Client: My target is a bacterial GntR family transcriptional regulator: MTLSPTSPIPLYDQITKQIKDAILRGDLAPGQALPSIRQLAQELGTSVITVKRAYLELEREGMILTRQGLGCFVAPVEKGHLETTRRESVLAPLRQALAEAKRLGMTMEEVRQLFAELLKEEER

My starting design is a 92-residue minibinder: SNLSEEDRRQMEEDAKEMLREHKKMEREFRHELKDLSEDFKRALRRFLDYDESDDDDDEELQELFDELSRKYDRFFIEYQRLKRRRRRRRRS

The predicted pose of the binder on its target:
């Protein structure tokens, strides 16, 4: 995990996003234990307050659970919820790209062609 | 409009904890941390002075808290650097 202290994005938000991405990629499995707040703060060279805030945000989003006395764990997978979150993580940037194309006056056929070109590049 | 009362209360609790920890750290390196401490204190004052009766400003409250968080993070990182340097100075 890599943090950027000079970024305009607060460190707690950087931690939240990176852990969420790891869960969505499957690098952190459902039910897997997360480091304690103190352990992660020490490993990252940041404060306990920062890591606590990140874990609270993850818990509010349903990505992790706190079990009193046992620590924090990746939430159980509800197939529909995790898939919806994963889908939205990709759709949001795509909607932004489409809005830009429309602003520049591109037709839907031109957009289809651009996306087809991108897909060909990824298949190589 | 996206901030619940619980969210706002947690922000205030976090800000108070930041202040408590900042006071402890500032004492150890008062001169070395002076500028970063003043940056943190200014951000804290702006956050605490925010008038919650204005419901249109959820985004502004979040921005004030994020700035506070950034200033605290920079203060904390420099404090840790100074702590490590002090431990190494024991070697002549």
């Amino acid at each position: 995990m890599t943090l950027s202290p000079t970024s305009p994005i607060p460190l707690y938000d950087q931690i939240t996003k990176q852990i969420k991405d790891a869960i969505l990629r499957g690098d952190l499995a459902p039910g897997q234990a997360l480091p304690s707040i103190r352990q992660l703060a020490q490993e990252l060279g940041t404060s306990v307050i920062t890591v606590k805030r990140a874990y609270l945000e993850l818990e509010r989003e349903g990505m992790i659970l706190t079990r009193q006395g046992l620590g924090c764990f990746v939430a159980p997978v509800e197939k529909g919820h995790l898939e919806t979150t994963r889908r939205e993580s990709v759709l949001a940037p795509l909607r932004q790209a489409l809005a830009e194309a429309k602003r520049l006056g591109m037709t839907m056929e031109e957009v289809r062609q651009l996306f087809a070109e991108l897909l060909k590049e990824e298949e190589r | 409009s996206n901030l619940s009362e619980e969210d706002r209360r947690q922000m205030e609790e976090d800000a108070k904890e930041m202040l408590r920890e900042h006071k402890k750290m500032e004492r150890e390196f008062r001169h070395e941390l002076k500028d970063l401490s003043e940056d943190f204190k200014r951000a804290l004052r702006r956050f605490l002075d925010y008038d919650e009766s204005d419901d249109d400003d959820d985004e502004e409250l979040q921005e004030l808290f994020d700035e506070l968080s950034r200033k605290y993070d920079r203060f904390f990182i420099e404090y840790q650097r100074l702590k490590r340097r002090r431990r190494r100075r024991r070697r002549s």

How does it sit?

Consultant: Every structure and binding outcome here is computed, not measured. The binder's third helix lies along the target: Q62, F65, D66 and S69 surround target Y12, while R70, Y72, D73, F76 and I77 meet target P8, I49, L11 and T50, T46 and S47, and P5, respectively. From the first helix, D7, D14 and E17 form salt bridges with target R60, R53 and K52, and M18 leans on target I49.

Client: Describe the change in predicted affinity resulting from Y72L.

Consultant: Predicted affinity falls sharply. Binder Y72 rests against target I49, and with leucine the binder cannot be placed reliably. The broad aromatic ring probably provides support that a shorter, branched side chain cannot. We keep the starting design.

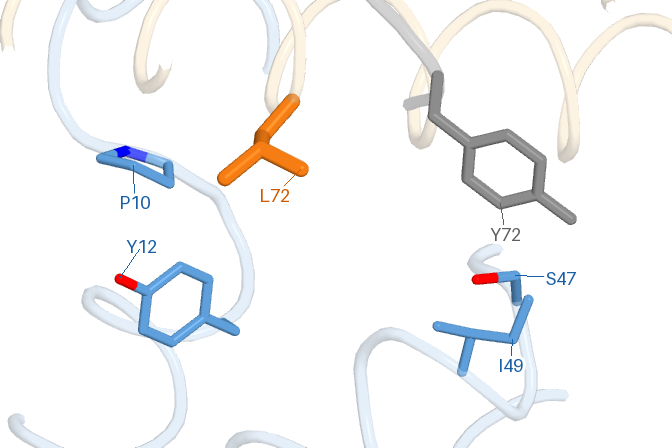
Y72L overlaid on the earlier pose near target P10, Y12, S47 and I49, with the old side chain gray, the new one orange and target residues blue. Here and below, any dashes link polar atoms that lie close in one sampled model; the text goes by what most predictions agree on, which may be fewer bonds.

Client: Do Q62M and R70T improve recognition of the target?

Consultant: No, predicted recognition is unaffected. Binder Q62 loses its hydrogen bond to target Y12, and R70 its hold on target P8, including a backbone hydrogen bond. The replacements only graze the target, so those contacts appear dispensable. We keep neither substitution.

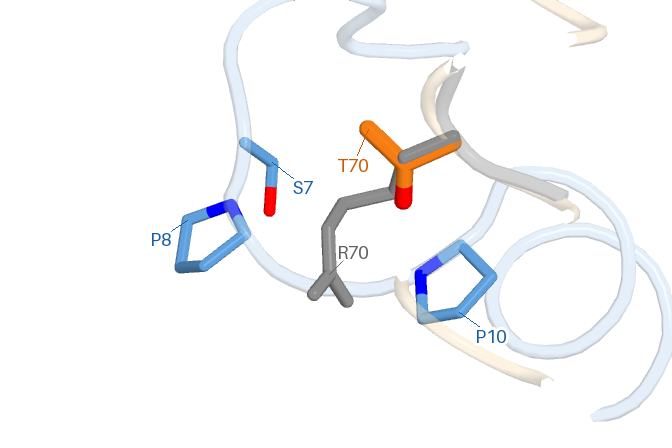
R70T beside target S7, P8 and P10.

Client: Does F76Y cost us anything in binding?

Consultant: No, it gains predicted binding. Both rings lie against target T46 and S47. Tyrosine's hydroxyl may suit these polar residues, although no new hydrogen bond appears. This variant becomes the working design.

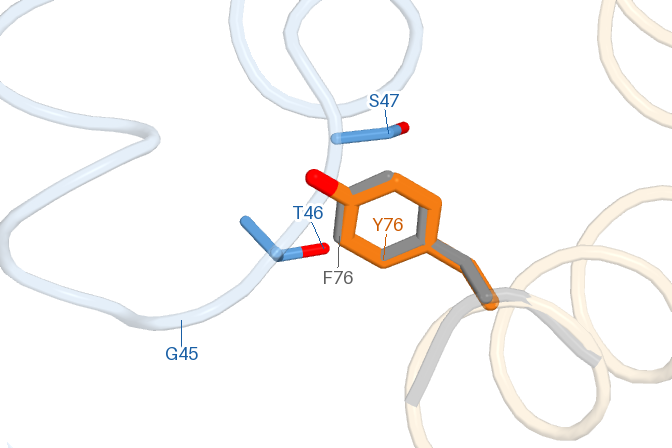
F76Y beside target G45, T46 and S47.

Client: Determine whether binding rises after S69P, R70K and D73V.

Consultant: No, predicted binding falls steeply, leaving no dependable placement. Previously, binder S69 met target Y12, R70 met P8 and P10, and D73 hydrogen-bonded to target T50 and the L11 backbone. Proline can disrupt a helix, and valine's side chain cannot hydrogen-bond, but the blame cannot be apportioned. We discard all three.

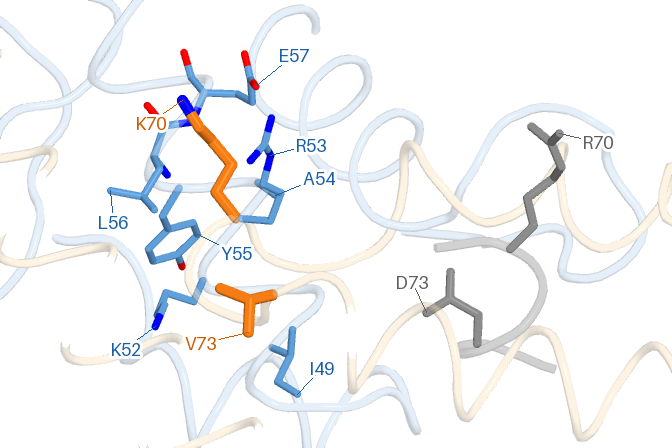
R70K and D73V overlaid on the earlier pose, with target residues including I49, K52, R53 and L56.

Client: Is binding preserved in the variant with M11L, E63R and S69A?

Consultant: Preserved and improved, by prediction. Binder position 11 only brushes target R53 either way, and 63 makes no lasting contact. Alanine at 69 stays against target Y12; it favors helices and may suit that ring better than polar serine, though its contribution isn't isolated. All three join the working design.

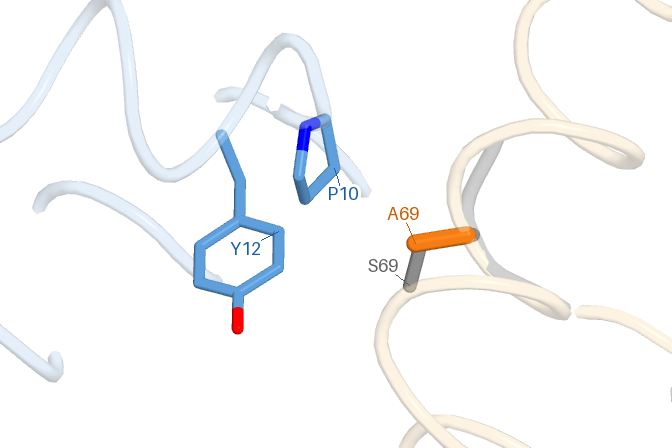
S69A beside target P10 and Y12.

Client: Would ordering D14T with D51Y give me a better binder than I have now?

Consultant: Yes, a better binder is predicted. Binder position 14 trades its salt bridge with target R53 for packing against it, position 51 stays off the interface, and binder A69 gains contact with target P10. A closer fit may outweigh the lost charge pair, but neither substitution can be credited alone. Both enter the working design.

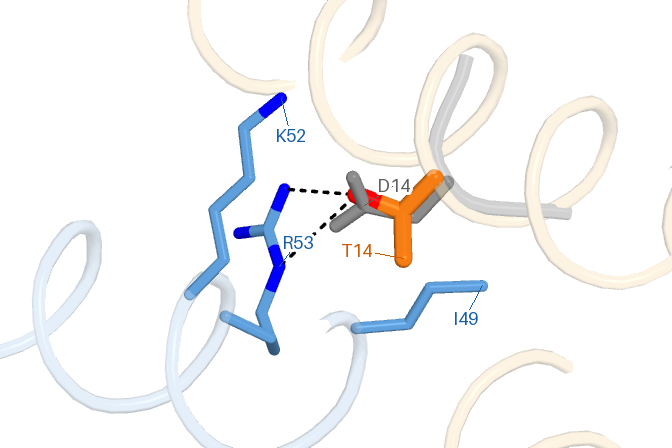
D14T beside target I49, K52 and R53.

Client: What does E17D do to predicted affinity?

Consultant: It holds steady. The shorter aspartate still meets target I49 but loses the salt bridge to target K52, suggesting that bridge adds little. We keep E17.

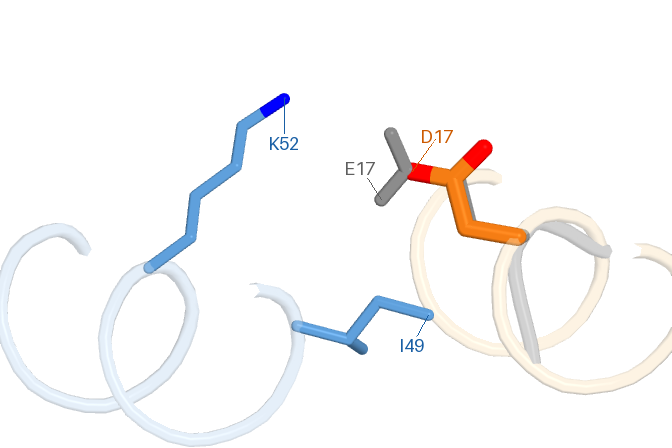
E17D beside target I49 and K52.

Client: Do T14S, F65H and I77L confer improved recognition?

Consultant: No, predicted recognition worsens. Binder position 14 leaves target R53 and merely skims I49. Histidine at 65 hydrogen-bonds to target R53, replacing phenylalanine's packing against Y12 and R53. Position 77 still meets target P5, but binder A69 loses target P10. Reduced nonpolar contact plausibly explains the combined result. We keep none.

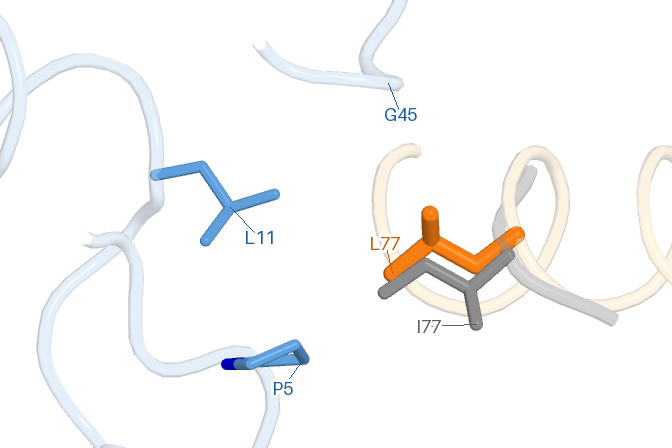
I77L beside target P5, L11 and G45.

Client: Does E17D with E78A cost us any binding?

Consultant: No cost; predicted binding holds. The bridge to target K52 again disappears, binder position 78 stays clear of the target, and binder D66 gains packing against target Y12. The working design stands.

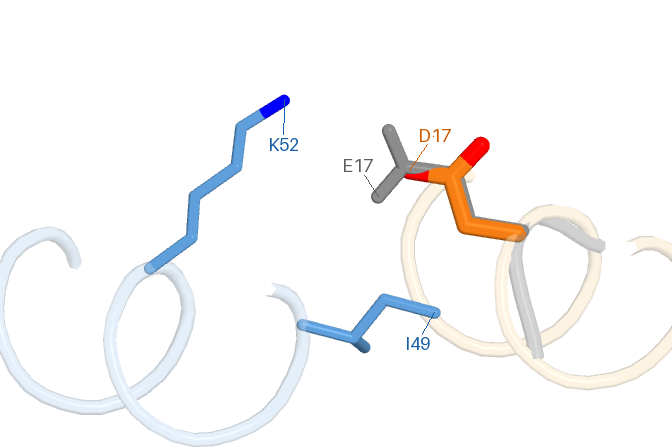
E17D beside target I49 and K52.

Client: Does binding rise after R91S?

Consultant: No, predicted binding stays flat. Neither residue at this end of the binder engages the target. Binder D66 settles against target Y12, without evident benefit. We keep R91.

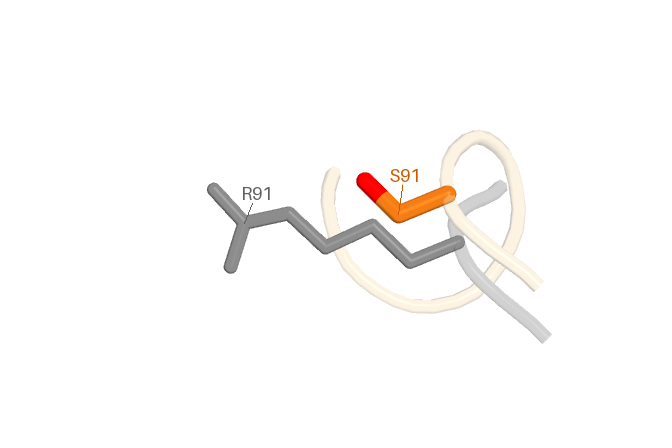
R91S, with no target residue close enough to draw.

Client: Is binding preserved with E52D?

Consultant: Yes, essentially preserved in the prediction. This position on the binder's second helix keeps its charge and remains outside the interface. We keep E52.

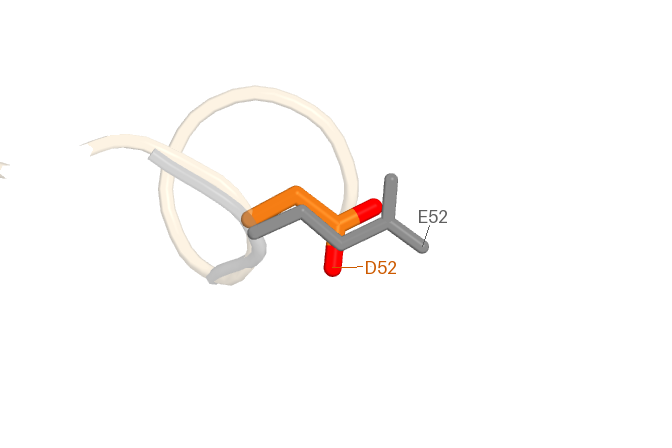
E52D, with no target residue in range.

Client: Would ordering A69L give me a better binder?

Consultant: No, a much worse binder is predicted. Alanine nestles against target P10 and Y12, whereas leucine meets Y12 and R53. Binder D66 gains packing against target Y12, but Q62 loses its hydrogen bond to that ring's residue, F65 loses its contact there, and R70 leaves target P10. The extra bulk seems to pry its neighbors away. We keep A69.

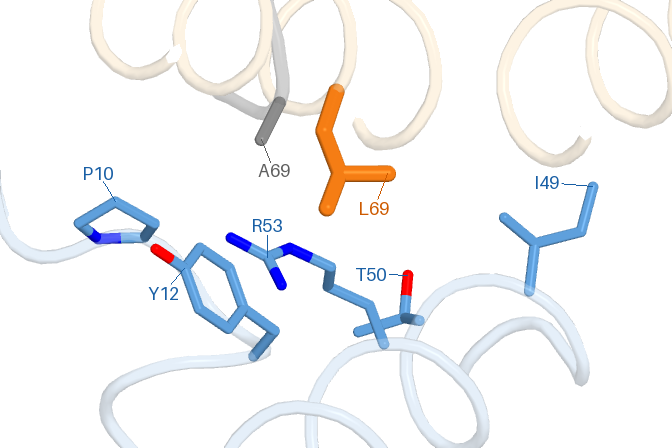
A69L among target P10, Y12, I49, T50 and R53.

Client: Describe how predicted affinity changes with K16L.

Consultant: It holds steady. Although binder position 16 belongs to the first helix, neither residue there engages the target, so the added hydrophobicity finds no partner. We keep K16.

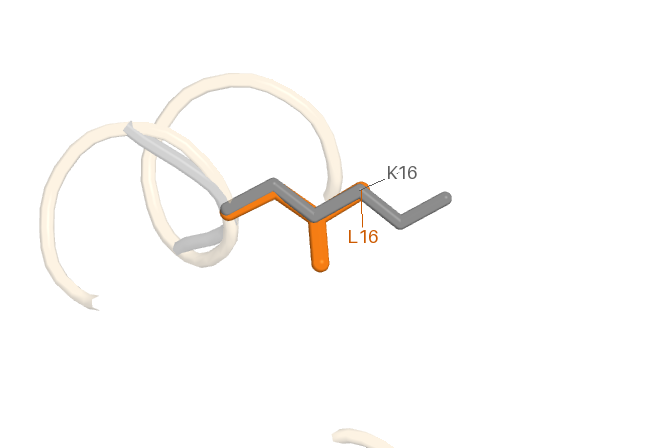
K16L, with no target residue near enough to show.

Client: Do H31E, R90Q and S92Q improve recognition?

Consultant: No, predicted recognition is unchanged. These binder positions, in the second helix and at the chain's end, make no sustained target contact before or after. We leave them as they were.

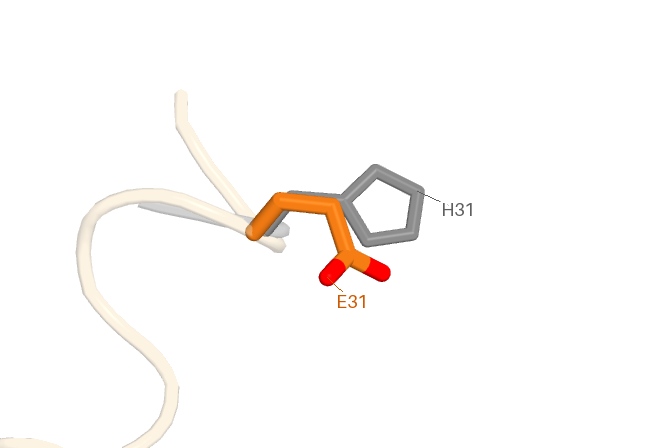
H31E, with no target residue within drawing distance.

Client: Do K16L, Y50F and E78A cost us anything?

Consultant: No, predicted binding holds. Each binder helix loses a charge or hydroxyl, but none at a position that grips the target. The working design is unchanged.

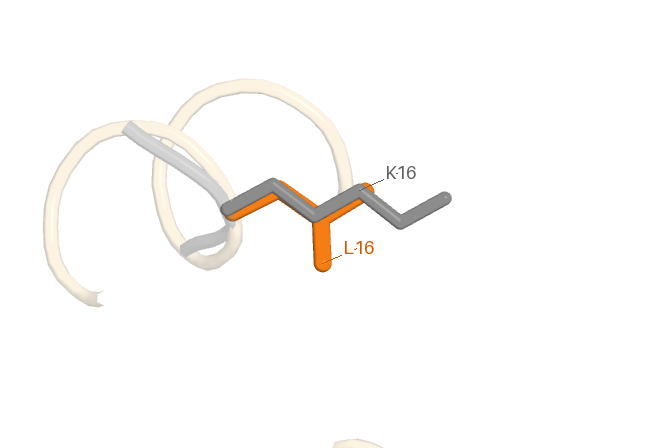
K16L, with no target residue close by.

Client: Determine whether binding rises after T14Y and A69V.

Consultant: No, predicted binding drops steeply. Binder position 14 still lies against target R53, while valine at 69 keeps target Y12 but loses P10. Crowding at 69 would fit the leucine result, and valine is less comfortable in helices, though the bulky tyrosine may contribute too. We discard both.

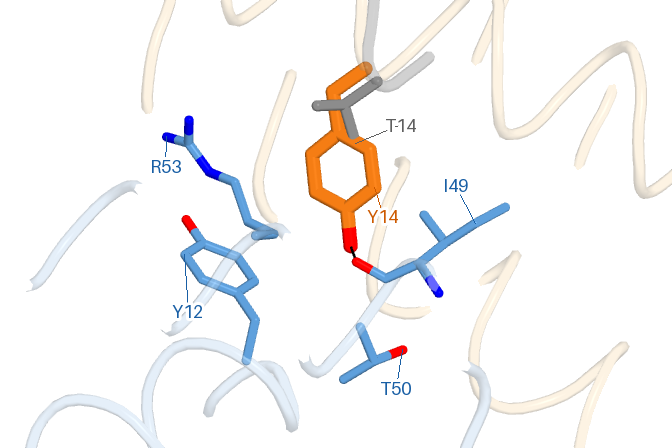
T14Y among target Y12, I49, T50 and R53.

Client: Is binding preserved with R45K, D55S and E59D?

Consultant: Yes, predicted binding is essentially preserved. These sit in the binder's second helix, the following loop and the start of the third helix, all outside the interface. We adopt none.

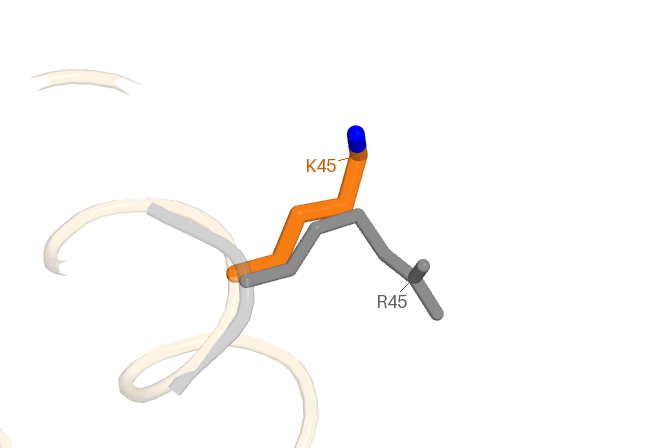
R45K, with no target residue in range.

Client: Would ordering R70Y give me a better binder?

Consultant: No, an equivalent binder is predicted. Tyrosine keeps the contact with target P8 but not P10, and binder I77 slips off target P5. Those peripheral contacts seem tolerant of change. We keep R70.

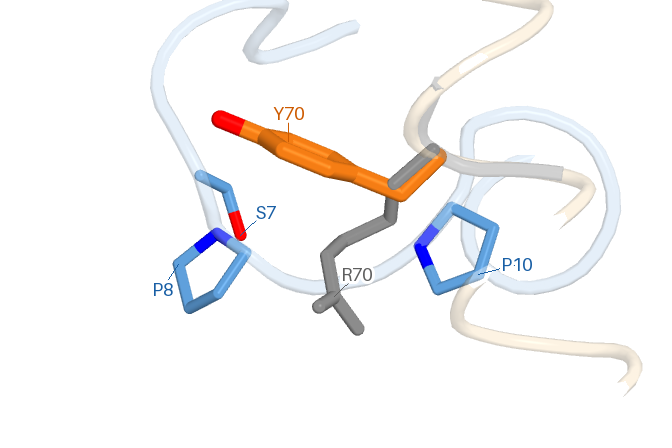
R70Y beside target S7, P8 and P10.

Client: Describe the change in predicted affinity from D7N.

Consultant: It holds steady. Binder D7 by now only grazes target R60. Neutral asparagine lies more closely against it, and binder D66 gains packing against target Y12, with no apparent payoff. We keep D7.

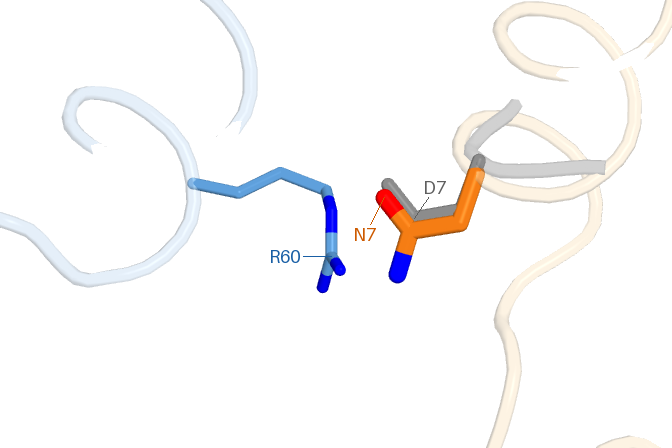
D7N beside target R60.

Client: Which design comes out best?

Consultant: The working design, carrying M11L, D14T, D51Y, E63R, S69A and F76Y. It is predicted to bind far better than the start, with a confidently modelled interface. Its sequence is: SNLSEEDRRQLEETAKEMLREHKKMEREFRHELKDLSEDFKRALRRFLDYYESDDDDDEELQRLFDELARKYDRFYIEYQRLKRRRRRRRRS

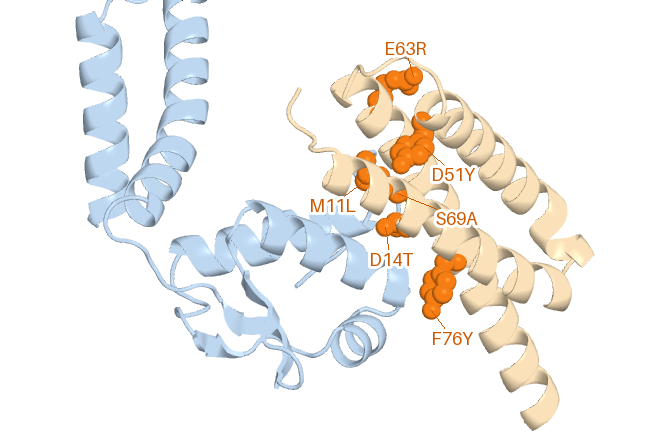
The final complex, with the target pale blue, the binder pale orange and side chains that differ from the start as orange spheres.

Client: What does this target want from a binder?

Consultant: The predictions favor a helix fitted closely against target P10, Y12 and I49. On the binder, that means small alanine at 69, an aromatic ring at 72 against target I49, and tyrosine over phenylalanine at 76 against target T46 and S47. They also support keeping F65 against target Y12 and R53, compact T14 against R53, and D73 hydrogen-bonded to the target's L11 backbone, though those positions only changed alongside others. Binder D66 and M18 keep their contacts with target Y12 and I49, respectively, but were never varied.

Avoid bulk at binder position 69, probably proline there too, and leucine at 72. Binder positions 7, 17, 62 and 70 tolerate the substitutions tried, and the salt bridge to target K52 looks optional. Variants that change only residues outside the interface bring no predicted gain.